Substitutions in a nanobody modelled against alanine–glyoxylate transaminase

A helical surface that mixes acidic, basic and hydrophobic side chains poses a chemical problem: a binder must cover the nonpolar patches without stranding charges away from water. The target here, alanine–glyoxylate transaminase from Actinomycetota (possibly one domain of it), presents such a surface. All structures and effects described are computed predictions, plausible but untested by experiment.

Target sequence: MASTHALANLDYIEENELQHNAQRVGKFLFDGLKELEDRYDVVGEVRGKGLMIGIEMVKDGETKEPHPDGAVQVLEACKEQGLLIGKGGLYGNALRLAPPLIVTEEDAARAIETLDVAFGRVQEGVL

Starting nanobody: EVQLVESGGGVVQPGGSLRLSCVASRIDFSERYMAWYRQTPGNQRDWLATIGRFGFTFYADSVKGRFTVSRDNAKNTVYLQMNSLRPEDTALYYCRDLRDDYWGQGTLVTVSS

Structure prediction before any mutation:
């Protein structure tokens, strides 16, 4: 009884630490990516839903025309740097990051730089 | 070739402050994310802080609130202001260019009574 209760408490503490870490890294990522949203017209929207961060790739910020080829370019650039992200959306122009796959602030900083470079390349290709 | 040169290390008492500098040459510094790491003998380098090219900053929990990273693009320099230093902050401190993984030679910080 006491041993089982103690083990359950340890599991609970570990789960809360992982959730707290995911929320902390997720906010870190979100804030950095919102900065990039302000800098790149091809980044139509950065939004969070729970622990998931979504990035909508567009051809320009005014029309918000979907840019699925831009999303593919970003995905491939991320893959080259070891950053695993998802792609989807009705038009194939939405990128998805899950903070649990990005374990630390150091990883988040590298992810933000990878995306910064990739967004820049996509934007130069539109111009 | 690319060079990153750290300076500002030294001996300081607990509670003291130091400011480290890292001067970069032969890179497009204003486009680079720069980071600070530290290493004790026999251990891997620990990440401390990163500053993005737009000035957004990231910190490890172990130094948040005590260390501040900043940059001066006109001088191709990234800084680490270290306050409230503790004996466990004793280490060799490195700067790093995140894009191409260039590292400096390191500057030694010793915090002792």
């Amino acid at each position: 009884m006491a041993s089982t209760h103690a083990l359950a408490n340890l599991d609970y503490i570990e789960e809360n630490e992982l959730q707290h870490n995911a929320q902390r890294v997720g906010k870190f990522l979100f804030d950095g990516l919102k900065e990039l949203e302000d800098r790149y017209d091809v980044v139509g929207e950065v939004r969070g839903k729970g622990l998931m961060i979504g990035i909508e790739m567009v051809k320009d910020g005014e029309t918000k025309e979907p840019h699925p080829d831009g999303a593919v370019q970003v995905l491939e650039a991320c893959k080259e740097q070891g950053l695993l992200i998802g792609k989807g959306g009705l038009y194939g122009n939405a990128l998805r990051l899950a903070p649990p796959l990005i374990v630390t602030e150091e990883d988040a900083a590298r992810a933000i730089e990878t995306l910064d470079v990739a967004f820049g390349r996509v934007q130069e290709g539109v111009l | 070739e690319v060079q990153l040169v750290e300076s500002g290390g030294g001996v300081v008492q607990p509670g003291g402050s130091l400011r480290l500098s890292c001067v970069a040459s032969r890179i497009d510094f204003s486009e680079r994310y720069m980071a600070w790491y530290r290493q004790t003998p026999g251990n891997q380098r620990d990440w401390l802080a990163t500053i993005g090219r737009f000035g957004f900053t990231f910190y490890a929990d172990s130094v948040k609130g005590r260390f501040t990273v900043s940059r001066d693009n006109a001088k191709n320099t990234v800084y680490l202001q270290m306050n409230s230093l503790r004996p466990e902050d004793t280490a060799l401190y490195y700067c790093r260019d995140l894009r191409d993984d260039y590292w400096g030679q390191g500057t030694l910080v010793t915090v002792s009574s």

Numbering is sequential along each chain and follows no antibody scheme. Substitutions are always in the nanobody, and each mutant is compared with its parent sequence, the best design so far.

The first mutant combines T to V at position 50 with G to I at position 52, both in CDR2. The threonine rests on target A109, while the glycine has no steady contact. The pair is computed to be favorable and enters the parent sequence. Valine still meets A109, isoleucine finds no lasting partner, and nanobody F58 leaves target I112, so the contacts do not explain the gain.

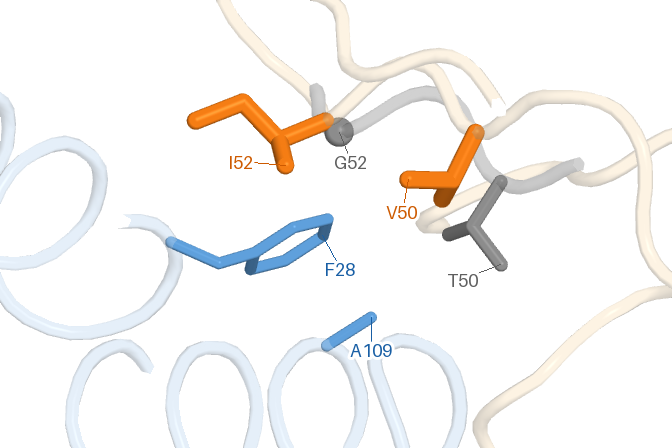
T to V at position 50 and G to I at position 52, with old side chains gray, new ones orange, and target F28 and A109 blue. Only one of the repeated predictions is pictured each time, with dashes for its possible hydrogen bonds; the text counts only contacts that most of the models share.

F to I at position 54 replaces a CDR2 ring lying against target L36 and R39. It is computed to be strongly unfavorable. Isoleucine touches target E35 instead, and nanobody Y33 and R53 lose their packing against target D116. A short, branched chain probably cannot cover the same surface.

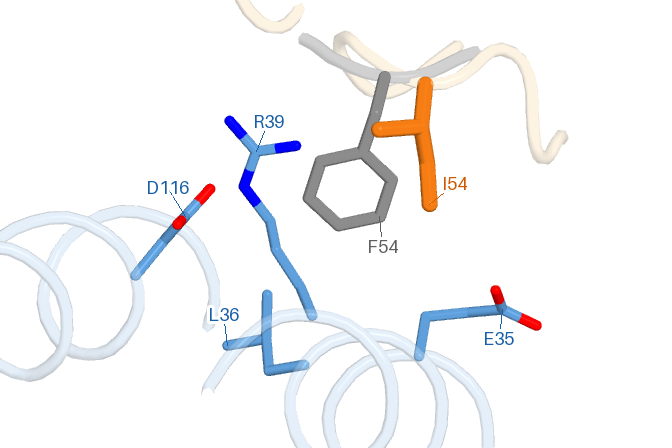
F to I at position 54, with target E35, L36, R39 and D116.

Y to H at position 33 alters a CDR1 tyrosine that contacts target I112, E113 and D116, with a hydrogen bond to D116 and a backbone hydrogen bond with E113. The computed effect is strongly unfavorable. The nanobody docks differently, with histidine against target A109, suggesting that the tyrosine helps orient this parent.

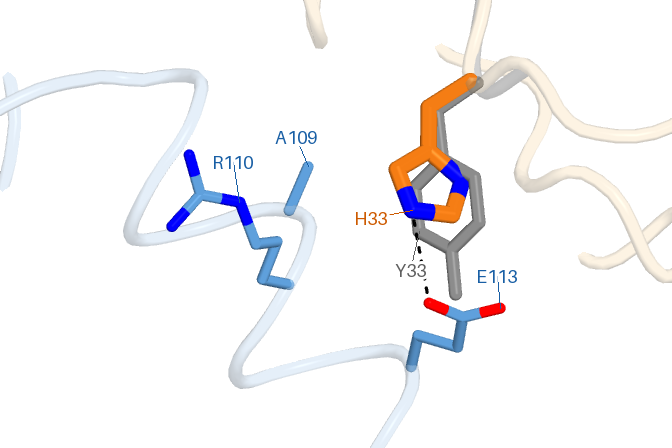
Y to H at position 33, with the old nanobody overlaid on the new pose beside target A109, R110 and E113.

R to P at position 32, in CDR1, is paired with F to Y at position 56, in CDR2. The arginine grazes target E113, and the phenylalanine lies against D31 and E35. This mutant is computed to be highly unfavorable, with no reliable placement on the target. Proline may distort CDR1, but either substitution could be responsible.

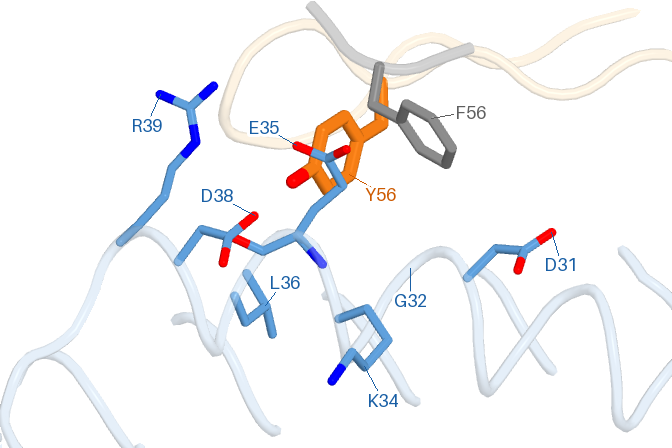
F to Y at position 56, overlaid on the earlier pose near target D31, G32 and E35.

Y to W at position 33 and F to V at position 54 replace the rings facing target I112, E113 and D116, and L36 and R39, respectively. Together they are computed to be strongly unfavorable, and no convincing complex emerges. Added bulk at one site or lost coverage at the other could contribute.

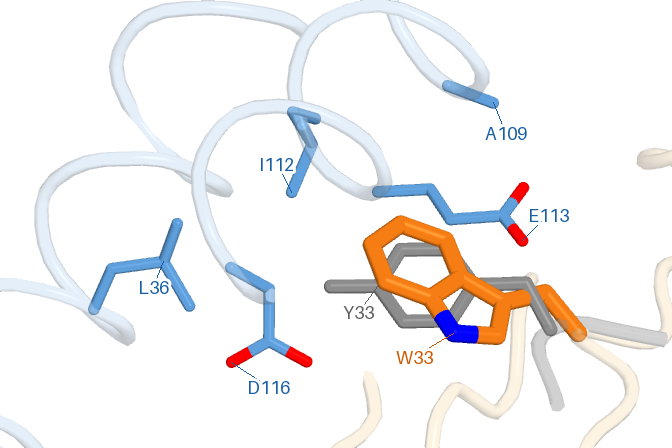
Y to W at position 33, with target I112, E113 and D116.

F to Y at position 54 adds a hydroxyl to the ring on target L36 and R39. It is computed to be about neutral and is not retained. Tyrosine keeps both contacts and hydrogen bonds to target Y40, suggesting that the ring matters more than the added bond.

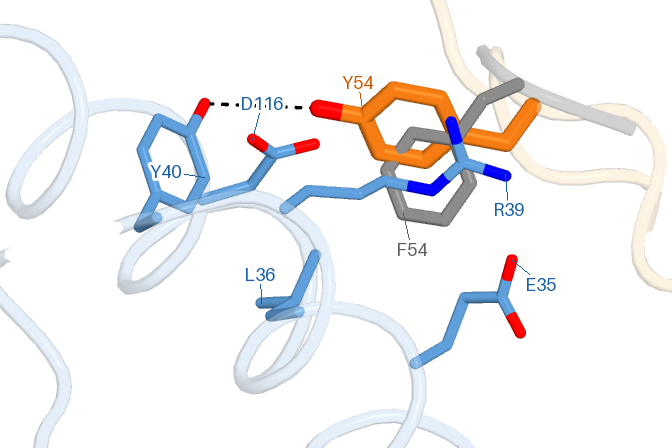
F to Y at position 54, with target L36, R39 and Y40.

Y to R at position 33 accompanies R to H at position 99, in CDR3. The tyrosine spans target I112, E113 and D116, while the original arginine meets E113 through packing, a salt bridge and a backbone hydrogen bond. The computed outcome is highly unfavorable, and the docking is uncertain. Placing a positive charge near these acids apparently cannot replace what the two residues supplied.

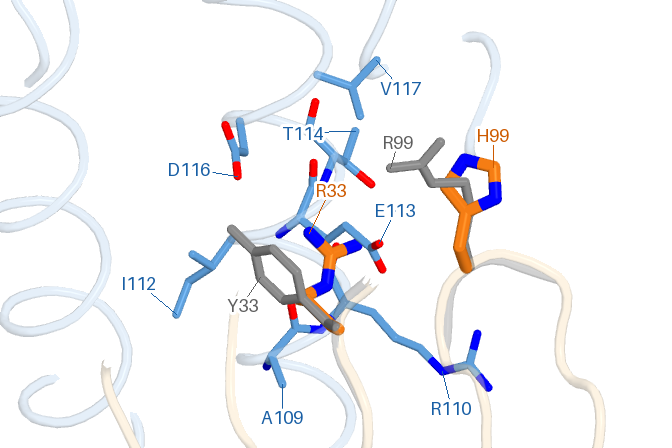
Y to R at position 33 and R to H at position 99, overlaid on the earlier pose near target I112, E113 and D116.

Within CDR2, R to L at position 53 joins F to P at position 56. The arginine hydrogen bonds to target Y40 and forms a salt bridge with D116; the phenylalanine touches D31 and E35. The pair is computed to be strongly unfavorable, leaving no dependable pose. Lost charge pairing and a constrained backbone are both plausible causes.

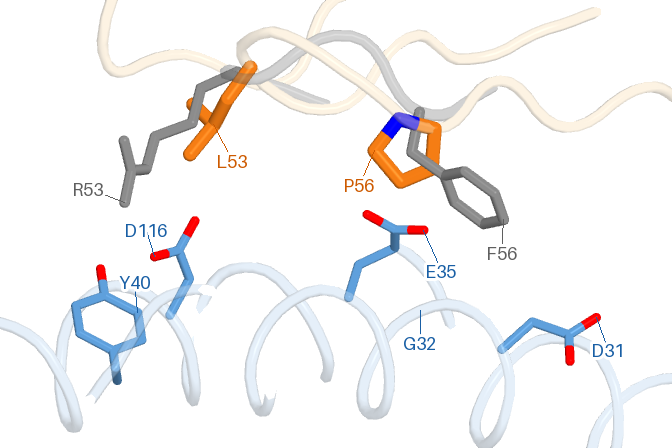
R to L at position 53 and F to P at position 56, overlaid on the earlier pose near target D31, E35, Y40 and D116.

F to Y at position 58 modifies the CDR2 ring against target F28. Its computed effect is roughly neutral, and the parent sequence stands. Tyrosine keeps that contact and hydrogen bonds to the backbone of target R24, while nanobody F56 replaces nanobody W47 against F28. The new bond may only repay the cost of taking the hydroxyl from water.

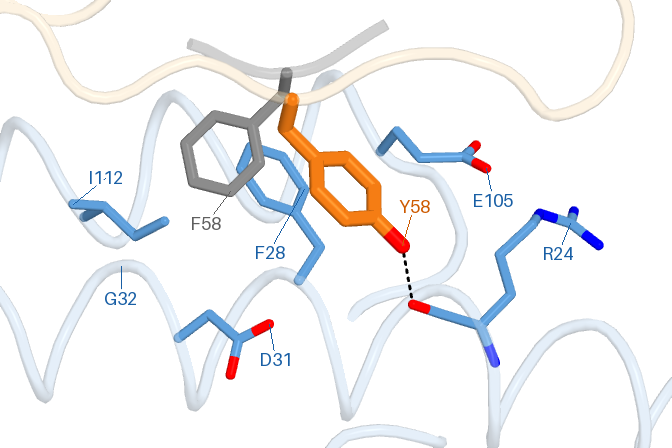
F to Y at position 58, with target R24 and F28.

F to P at position 58 comes with L to K at position 98, in CDR3. The ring meets target F28, and the leucine only brushes A109, R110 and E113. This combination is computed to be highly unfavorable and cannot be placed reliably. Losing the ring may matter, though the lysine's effect cannot be separated.

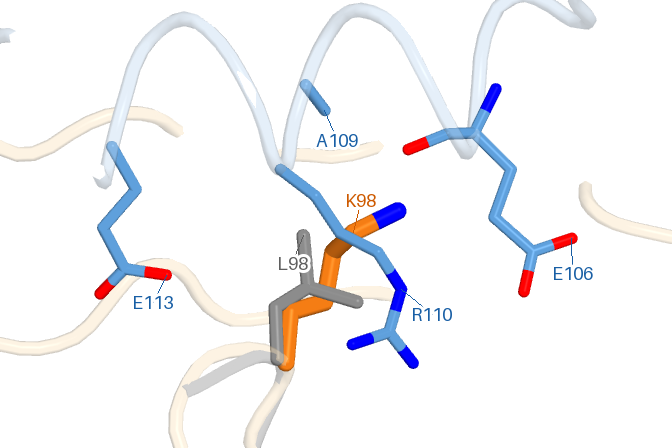
L to K at position 98, overlaid on the earlier pose near target A109, R110 and E113.

F to M at position 56 exchanges the ring beside target D31 and E35 for a flexible thioether chain. It is computed to be favorable and is carried forward. Methionine lies across target F28, D31 and G32, nanobody F58 gains target R24 and E105, and nanobody W47 leaves F28. The slimmer chain probably fits better against the helix, where G32 leaves room.

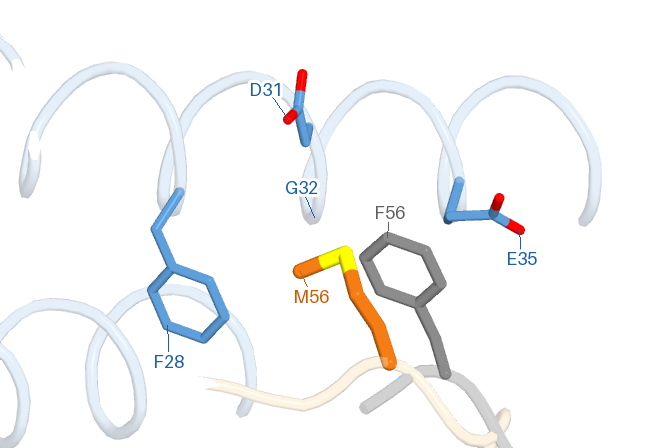
F to M at position 56, with target F28, D31, G32 and E35.

R to K at position 53 changes the basic group engaging target Y40 and D116. The substitution is computed to be unfavorable. Lysine keeps the hydrogen bond, packing and salt bridge, so the contacts offer no clear explanation.

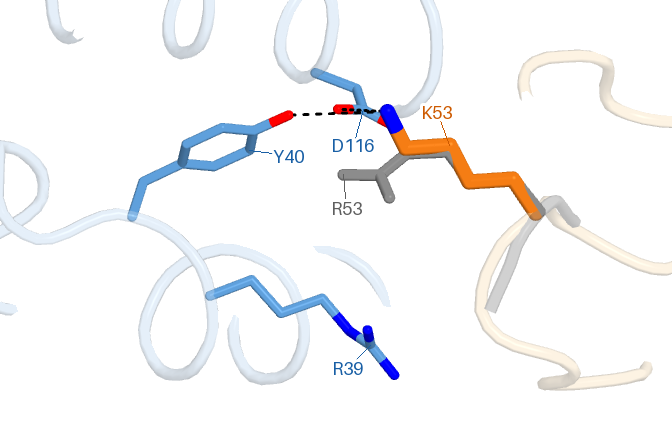
R to K at position 53, with target R39, Y40 and D116.

Y to H at position 33 is now combined with L to T at position 98. Here the tyrosine touches target I112 and E113 and hydrogen bonds to D116, while the leucine makes a backbone hydrogen bond with R110. Computed to be favorable, this mutant becomes the parent sequence. The pose shifts: histidine contacts target E113 and D116, keeping the bond to D116, and threonine meets E113. Nanobody I52 reaches target I112, and nanobody F54 reaches target G32. In the framework, Y37 releases target E106 as W47 moves there from target E105. Since histidine alone was strongly unfavorable earlier, its fit probably depends on nanobody T98, M56 or both.

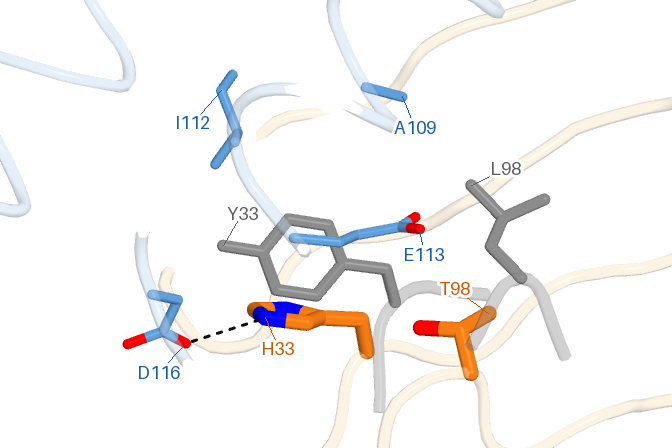
Y to H at position 33 and L to T at position 98, with target A109, I112, E113 and D116.

I to K at position 52 and Y to H at position 59 both fall in CDR2. The isoleucine rests on target I112, and the tyrosine makes a backbone hydrogen bond with E105. The computed result is strongly unfavorable, without a trustworthy pose. A charge beside hydrophobic I112 may be costly, although neither substitution is tested alone.

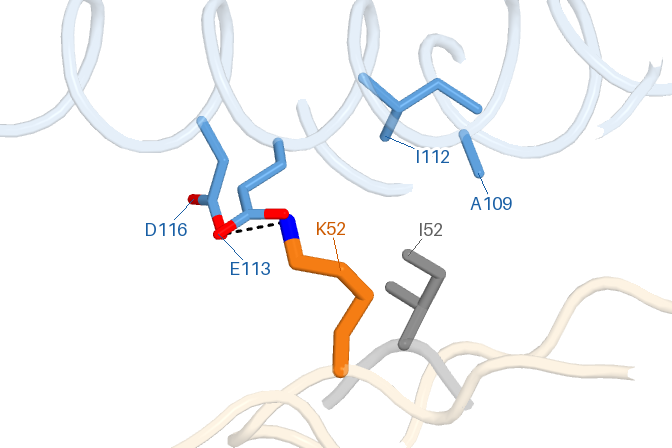
I to K at position 52, with target A109, I112, E113 and D116.

R to K at position 53 is repeated in the current parent, where arginine still bonds to target Y40 and D116 and sits near R39. This time it is computed to be strongly unfavorable. Lysine retains the salt bridge and the nearby like charge but loses Y40, and nanobody R96 approaches the similarly charged target R110. Arginine's broad guanidinium group may serve two partners more readily.

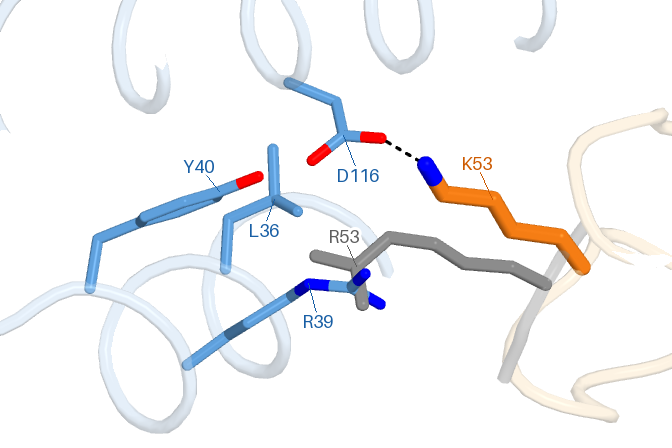
R to K at position 53, with target L36, R39, Y40 and D116.

F to W at position 58 is paired with T to P at position 98. The phenylalanine now spans target F28, E105, A108, A109 and I112, and the threonine touches E113. The mutant is computed to be highly unfavorable. Tryptophan meets target R24, F28 and E105, while proline has no steady partner. Nanobody H33 and Y59 lose their hydrogen bonds, and nanobody I52 leaves target I112, suggesting that one or both substitutions unseat the wider interface.

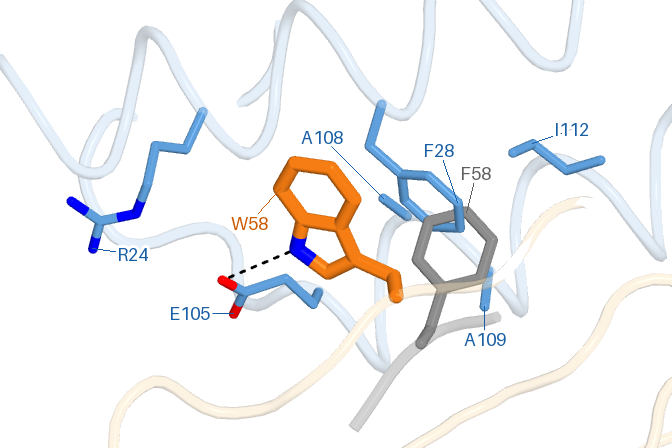
F to W at position 58, with target R24, F28, E105, A108, A109 and I112.

F to L at position 54 replaces the ring now covering target G32, E35, L36 and R39. It is computed to be strongly unfavorable, with no well-defined docking. As with isoleucine, hydrophobicity alone seems insufficient here.

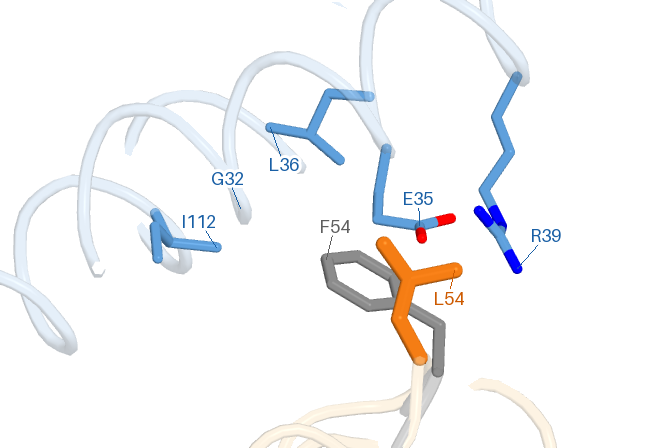
F to L at position 54, overlaid on the earlier pose near target G32, E35, L36 and R39.

H to K at position 33 accompanies F to H at position 54. The original histidine engages target E113 and D116, and the phenylalanine covers G32, E35, L36 and R39. The computed effect is highly unfavorable, and no credible complex results. A smaller, polar ring may suit L36 poorly, but the lysine could also be responsible.

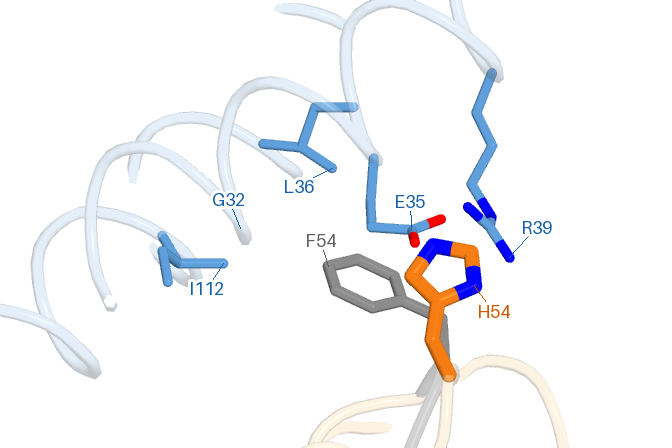
F to H at position 54, overlaid on the earlier pose near target G32, E35, L36 and R39.

The best design carries H33, V50, I52, M56 and T98. It is computed to be far more favorable than the start, with a confidently predicted interface.

Final nanobody: EVQLVESGGGVVQPGGSLRLSCVASRIDFSERHMAWYRQTPGNQRDWLAVIIRFGMTFYADSVKGRFTVSRDNAKNTVYLQMNSLRPEDTALYYCRDTRDDYWGQGTLVTVSS

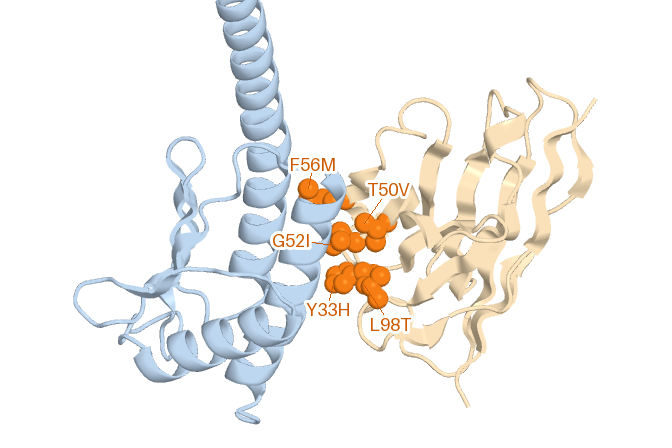
The final complex, with the target pale blue, the nanobody pale orange, and side chains that differ from the start as orange spheres.

The predictions favor a binder whose CDR2 covers the nonpolar parts of both target helices. That means F or Y at position 54 against target L36 and R39, flexible M at position 56 over target F28 and G32, nonpolar I at position 52 beside target I112, and F at position 58 across target F28, A108, A109 and I112, with Y tolerated there in an earlier parent. For polar contacts, they favor R at position 53, linking target Y40 and D116, and a ring that hydrogen bonds to D116 at position 33, where H is favored only in the design that also has T98 and M56. They disfavor branched aliphatic chains at position 54 and K at position 53. Mutants introducing proline into the loops, or K or R at position 33, also fare poorly, though each carries a second substitution that may share the cause.